The binder, a small protein with two main helices, covers a patch of molybdenum cofactor guanylyltransferase from Alphaproteobacteria where a loop runs between helical segments. The surface mixes charged side chains with nonpolar ones. All structures and binding effects here are computed rather than measured, so they may be mistaken.

Target sequence: MIEPMKSSISDNVIGVILAGGQSRRFGGGDKFIRELKGEPLVDRVIERVRPQTSQMIISSNAETPHLTKFRLPIVADVIEGQAGPLAGILSGMEWTRENASDCDWIVSFPTDAPFVPLDLVAQMHEQAVADDAEIVCAASGGRTHPVCALWRVNLAGNLRQVMEEEEMRKIDLWTARHRLSVLEFSDQPYDPFFNINRPEDLEQAETILAGLSG

Starting binder: SRLTELEAILRALNKQIMAVDDILDEFEERRRRSGSSSSSSSSAERAEEEALEQLYERLMAFNQIEAAKYRASQ

The two are predicted to dock like this:
Amino acid sequence: MIEPMKSSISDNVIGVILAGGQSRRFGGGDKFIRELKGEPLVDRVIERVRPQTSQMIISSNAETPHLTKFRLPIVADVIEGQAGPLAGILSGMEWTRENASDCDWIVSFPTDAPFVPLDLVAQMHEQAVADDAEIVCAASGGRTHPVCALWRVNLAGNLRQVMEEEEMRKIDLWTARHRLSVLEFSDQPYDPFFNINRPEDLEQAETILAGLSG
Amino acid sequence: SRLTELEAILRALNKQIMAVDDILDEFEERRRRSGSSSSSSSSAERAEEEALEQLYERLMAFNQIEAAKYRASQ
């Protein structure tokens, strides 16, 4: 007897925006609230990813108006004293297991990459099936983007265990222990994983955006 | 068991890699705070940092080998 299949991969995936790293960069330097052509970066990321997922959640230890406006669940780190992307990934997996148990995957994203592909989740899932992978990590321009990845929710138990027992902090060390596939995306005509970290990055981002609208 | 033995090896590697990485982060932070490039640090300090970078790479390579054994035993 086979359980009914979901009609598309998006029905099986929860999106997780990794906003929890709390850049305290002084000077009002909260990157995800910067605007690109009148729209905040995090808004652009959510717009591109939300159609690819069943639901989105935000991983953050703080609830600011720029995040609460989306009326999405905001989930804090579940392990005290441990910061970094693994904490947000674990929070997303555990939230999914408890609140969306029919979803087998989460997809994670930083707040500062507003050009992520519109078919990203579909491509990652296809790669996961082809490689029998538990984790699919995006890459472009010869560089991996470890925080932009598709993750099986059933890894949550192991992740919690290694974070609690080994104080695991390094994403690359943990992912090496699992069936990981790296999916290379073309960086032509632009790098879809381009990060906007500094004010000067906005000029290049505006150029990319102008090319898209053509 | 073989799986338990591999888990212990990976746990030890994680501990060692994190320790080296923390020291390397201290070197990087000192360079940033002084406003100098790595070329303006003392030659002894730079040599120590380079030795630690080599150790880090060797530990990461060993981690990949042992992680592959762990994946195969699952």

Q: The first candidate changes binder Met18 to Gln. This first-helix methionine lies against target Glu167 and Arg169. What happens?

A: The edit is computed to be favorable and is carried forward. Gln18 hydrogen-bonds to the backbone of Glu167 and Arg169 and rests against Arg169 and Lys170. An amide with similar reach to methionine probably suits the loop's exposed polar backbone.

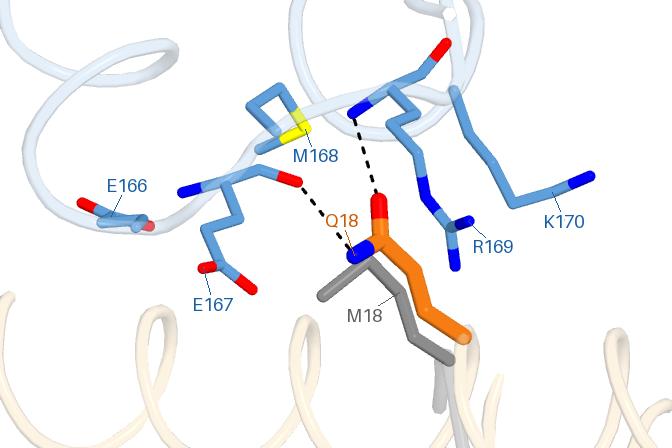
Met18 to Gln near target Glu167, Arg169 and Lys170, with the old side chain gray, the new one orange and target residues blue. Here and below, any dashes link polar atoms that lie close in one sampled model; a bond that most other predictions lack is treated as absent in the text.

Q: What follows from Met60 to Ser, Gln64 to Leu and Arg71 to Gln in the binder's second helix? Met60 touches target Leu173, Gln64 grazes Ala176, and Arg71 hydrogen-bonds to the Ala176 backbone while lying along Arg177 and His178.

A: A large loss is predicted, with no reliable binding arrangement. Reduced cover over Leu173 or shorter reach at position 71 could be responsible.

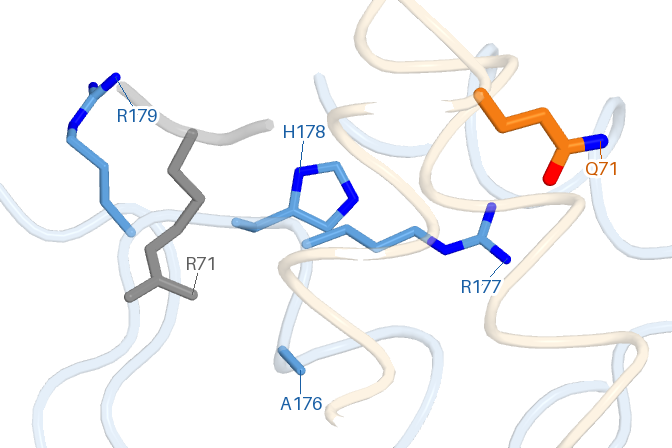
Arg71 to Gln, overlaid on the earlier pose, near target Ala176, Arg177 and His178.

Q: How do Asn14 to Met, Ile23 to Val and Asn63 to Tyr fare? Binder Asn14 hydrogen-bonds to the target's Glu166 backbone and touches Met168 and Leu173. Ile23 has no lasting target contact, and Asn63 brushes Leu173 and Ala176.

A: The calculation strongly disfavors the set and cannot place the binder with confidence. The longer methionine may crowd its site, but no edit is tested alone.

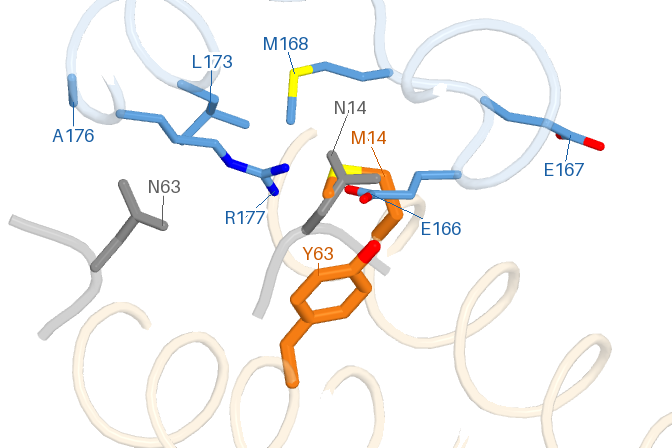
Asn14 to Met and Asn63 to Tyr near target Glu166, Met168, Leu173 and Ala176.

Q: Binder Asp21, in the first helix, forms a salt bridge with target Lys170. What does Asp21 to Thr do?

A: It is predicted to be highly deleterious. Thr21 only skims Lys170. Gln18's hydrogen bonds to the loop also disappear, as does the backbone hydrogen bond from binder Leu10 to target Arg177. The charge pair probably holds its neighbors in register.

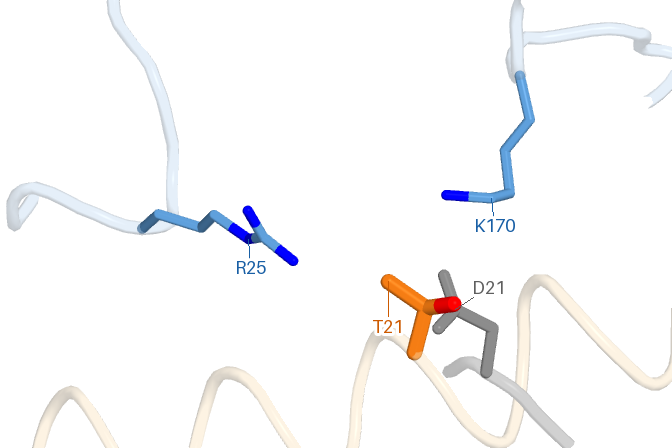
Asp21 to Thr with target Arg25 and Lys170.

Q: Binder Ala67, in the second helix, sits against target Ala176. What is the effect of Ala67 to Gly?

A: This is computed to be very unfavorable, and the binder's placement becomes uncertain. Glycine removes a methyl contact and tends to destabilize helices, and either effect could matter.

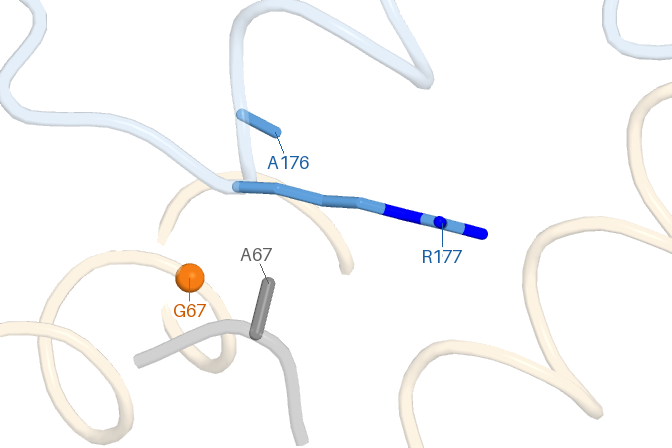
Ala67 to Gly beside target Ala176 and Arg177.

Q: What about Gln18 to Asn, Asp21 to Asn and Arg71 to Asn? The old binder residues bond to the target's loop backbone, Lys170 and the Ala176 backbone, respectively.

A: The predicted loss is severe, and no dependable pose emerges. Asparagine can hydrogen-bond, but it shortens positions 18 and 71 and lacks the charge that probably matters at 21.

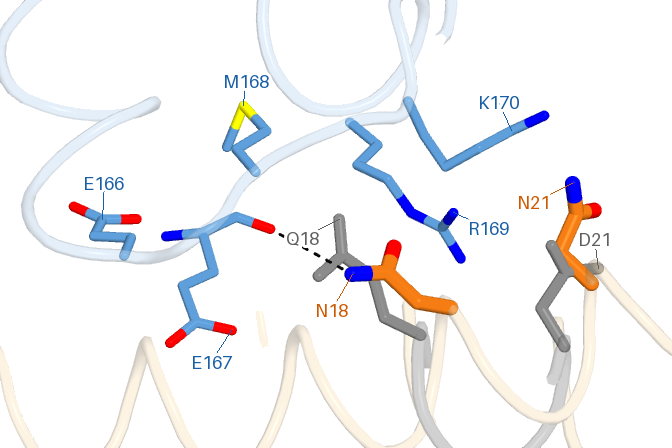
Gln18 to Asn and Asp21 to Asn along target Glu166 through Lys170.

Q: A candidate combines Asp22 to Ser, Tyr56 to Gln and Arg71 to Glu. Binder Asp22 pairs with target Arg169, second-helix Tyr56 touches and hydrogen-bonds to Lys170, and Arg71 bonds to Ala176. How does it compare?

A: It is heavily disfavored by the calculation, with no trustworthy pose. Removing an acid and an aromatic ring may leave the basic loop poorly held, while glutamate cannot donate arginine's hydrogen bond.

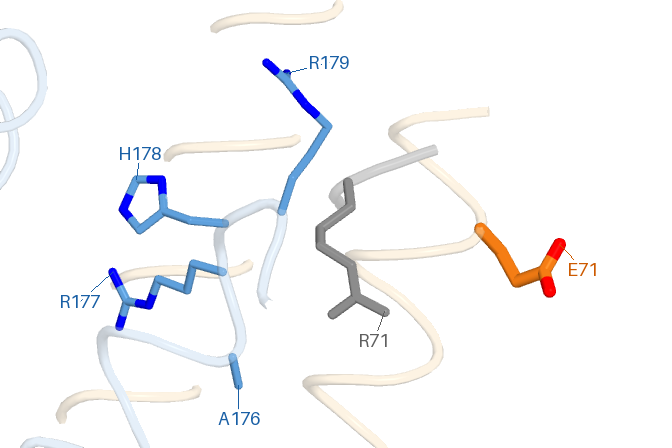
Arg71 to Glu, superimposed on the earlier pose, near target Ala176 through Arg179.

Q: What comes of Arg11 to Ile, Tyr56 to Met and Tyr70 to Asp? Binder Arg11 forms a salt bridge with target Glu166, Tyr56 bonds to Lys170, and Tyr70 leans on Arg177.

A: The combination is predicted to be strongly deleterious, leaving the pose unresolved. Aspartate might seem a natural partner for Arg177, but the set gives up a charge pair and both aromatic rings, and any of these losses could outweigh that attraction.

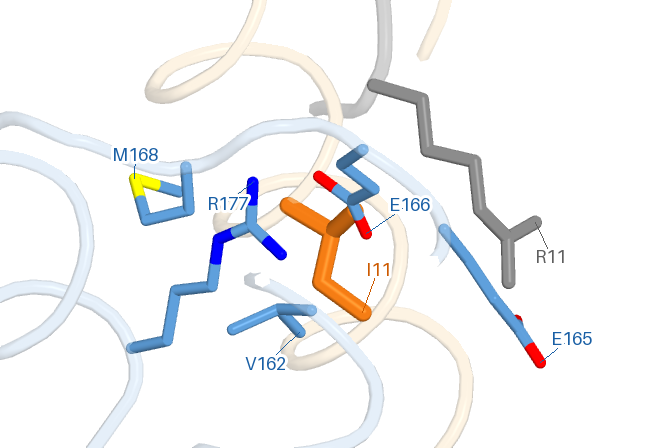
Arg11 to Ile, overlaid on the earlier pose, near target Glu165, Glu166 and Met168.

Q: What does Asp22 to Ser do alone, at the first-helix position that pairs with target Arg169?

A: The calculation gives a large predicted loss. Ser22 keeps no steady hold on the target, the binder shifts, and Tyr56 no longer rests on Lys170. The salt bridge appears to anchor the binder, and its removal could suffice to explain the earlier result with this edit.

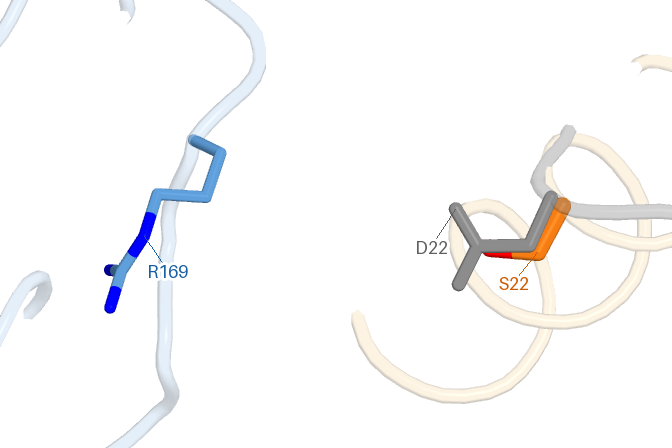
Asp22 to Ser with target Arg169.

Q: Binder Asp21 and Asp22 pair with target Lys170 and Arg169, and Arg71 bonds to Ala176. How do Asp21 to Asn, Asp22 to Asn and Arg71 to Leu perform?

A: Together they are computed to be highly unfavorable, and no firm pose is found. The asparagines keep aspartate's shape without its charge, which suggests that shape is not enough, though Leu71 may share the blame.

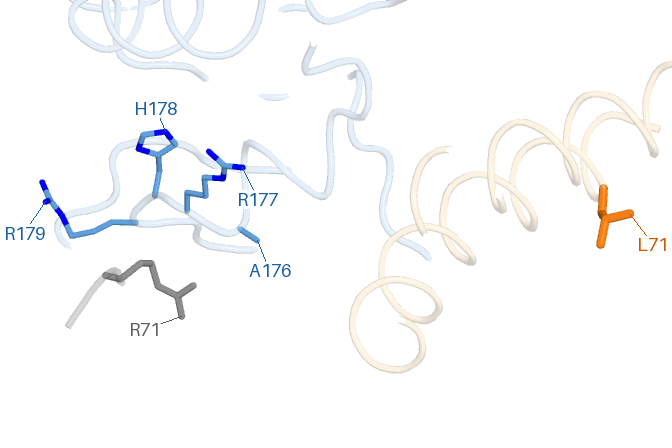
Arg71 to Leu, placed on the earlier pose, near target Ala176, Arg177 and His178.

Q: What results from Arg11 to His, Asn14 to Tyr and Asp21 to Gln? In the binder's first helix, Arg11 and Asn14 engage target Glu166, Asn14 also meets Met168 and Leu173, and Asp21 pairs with Lys170.

A: A steep loss is predicted, without a credible pose. Both charge pairs are probably forfeited, and tyrosine may be too bulky at 14.

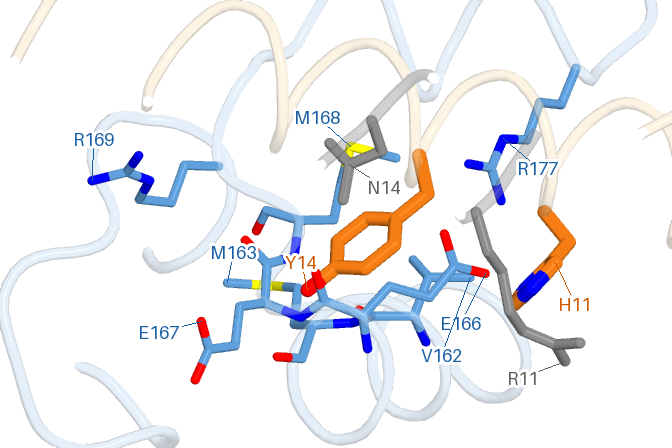
Asn14 to Tyr and Arg11 to His, overlaid on the earlier pose, near target Glu166 and Met168.

Q: Binder Leu10, in the first helix, nestles against target Arg177 and makes a backbone hydrogen bond to it. How does Leu10 to Thr fare?

A: The calculation sharply disfavors it and leaves the placement in doubt. Threonine offers less nonpolar surface to the arginine's long side chain and is less suited to a helix, which may explain the result.

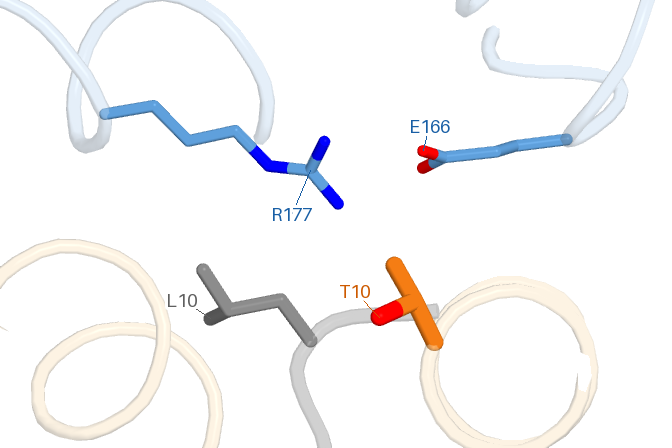
Leu10 to Thr near target Glu166 and Arg177.

Q: What happens with Asn14 to Val, Asn63 to Tyr and Tyr70 to Trp? Binder Asn14 bonds to the target's Glu166 backbone and touches Met168 and Leu173, Asn63 lightly meets Leu173 and Ala176, and Tyr70 lies on Arg177.

A: The set is predicted to be beneficial, and all three edits join Gln18 in the best design so far. Val14 gives up the hydrogen bond but stays against Met168 and Leu173. Tyr63 covers Leu173 and Ala176 and hydrogen-bonds to the Leu173 backbone and to Arg177, while Trp70 keeps the contact with Arg177. Gln18 now also touches Met168 and Leu173, and Leu10 loses its hydrogen bond.

Fuller packing around Leu173 is a plausible reason, although no single edit can be credited. Tyr63 also appeared in a disfavored candidate, alongside Met14 and Val23, so its surroundings seem to matter.

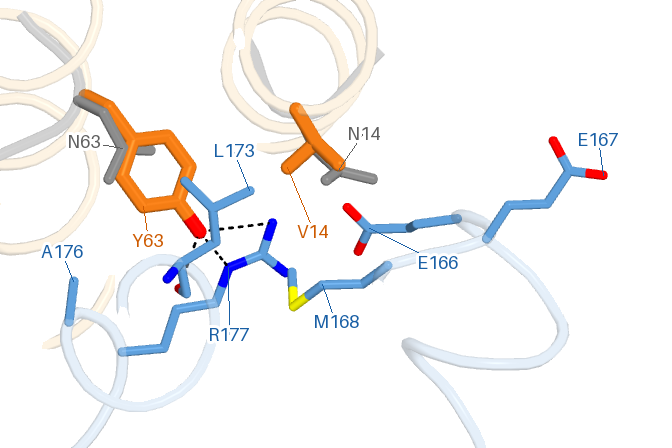
Asn14 to Val and Asn63 to Tyr near target Met168, Leu173, Ala176 and Arg177.

Q: Binder Met60 rests on target Leu173. What is the effect of Met60 to Phe?

A: It is predicted to be about neutral, and Met60 stays. Phe60 touches Asp172 as well as Leu173, binder Ala67 reaches Arg177, and Arg71 reaches Arg179. Either nonpolar side chain seems adequate, and the added contacts bring no clear computed benefit.

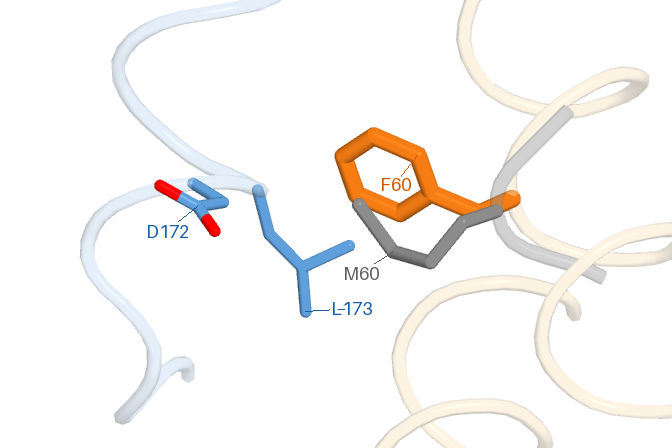
Met60 to Phe beside target Asp172 and Leu173.

Q: Ser41 lies in the loop between the binder's helices, without persistent target contact. What does Ser41 to Leu do?

A: The prediction is essentially unchanged, so the edit is not kept. Leu41 likewise makes no steady contact, which probably explains why.

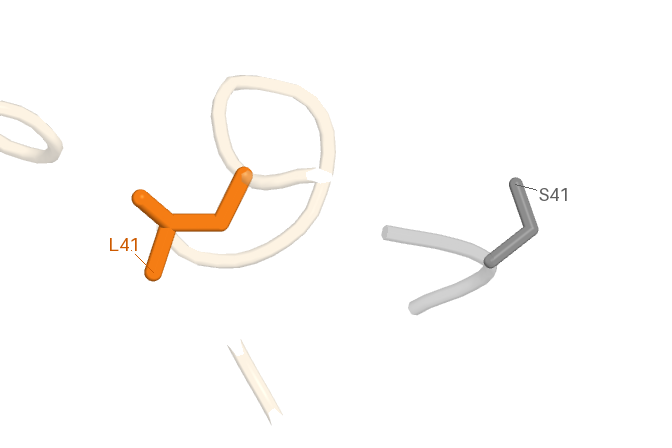
Ser41 to Leu, with the old binder overlaid on the new pose and no target residue close enough to draw.

Q: Binder Arg32, late in the first helix, just brushes target Arg24. What about Arg32 to Tyr?

A: The computed effect is roughly neutral, and Arg32 is retained. Tyr32 settles against Arg24, but this contact may be too peripheral to matter.

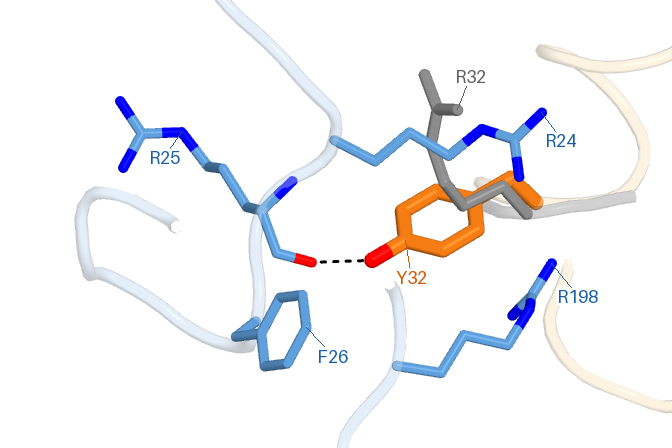
Arg32 to Tyr near target Arg24, Arg25, Phe26 and Arg198.

The best design overall carries Asn14 to Val, Met18 to Gln, Asn63 to Tyr and Tyr70 to Trp. It is predicted to be far more favorable than the start, with a confidently modelled interface.

Final binder: SRLTELEAILRALVKQIQAVDDILDEFEERRRRSGSSSSSSSSAERAEEEALEQLYERLMAFYQIEAAKWRASQ

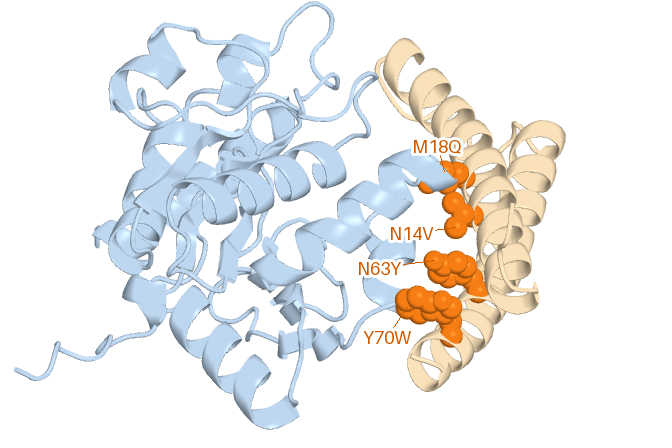
The final complex, with the target pale blue, the binder pale orange and side chains that differ from the start as orange spheres.

For this target, the predictions favor acids at binder positions 21 and 22, facing target Lys170 and Arg169, and glutamine at 18 to bond to the loop backbone. They favor nonpolar cover over target Leu173, supplied by binder Val14, Ile17, Tyr63 and either Met or Phe at 60. Target Ala176 and Arg177 are well served by binder Ala67, Leu10 and an aromatic ring at 70. The preferences at 14, 63 and 70 rest on combined edits, as does the case for keeping binder Arg11, Tyr56 and Arg71.

The predictions argue against neutralizing either acid, trimming Leu10 to threonine or Ala67 to glycine, and, less certainly, placing a long or bulky side chain at 14. The edits tried at 32 and 41 offer no clear predicted gain.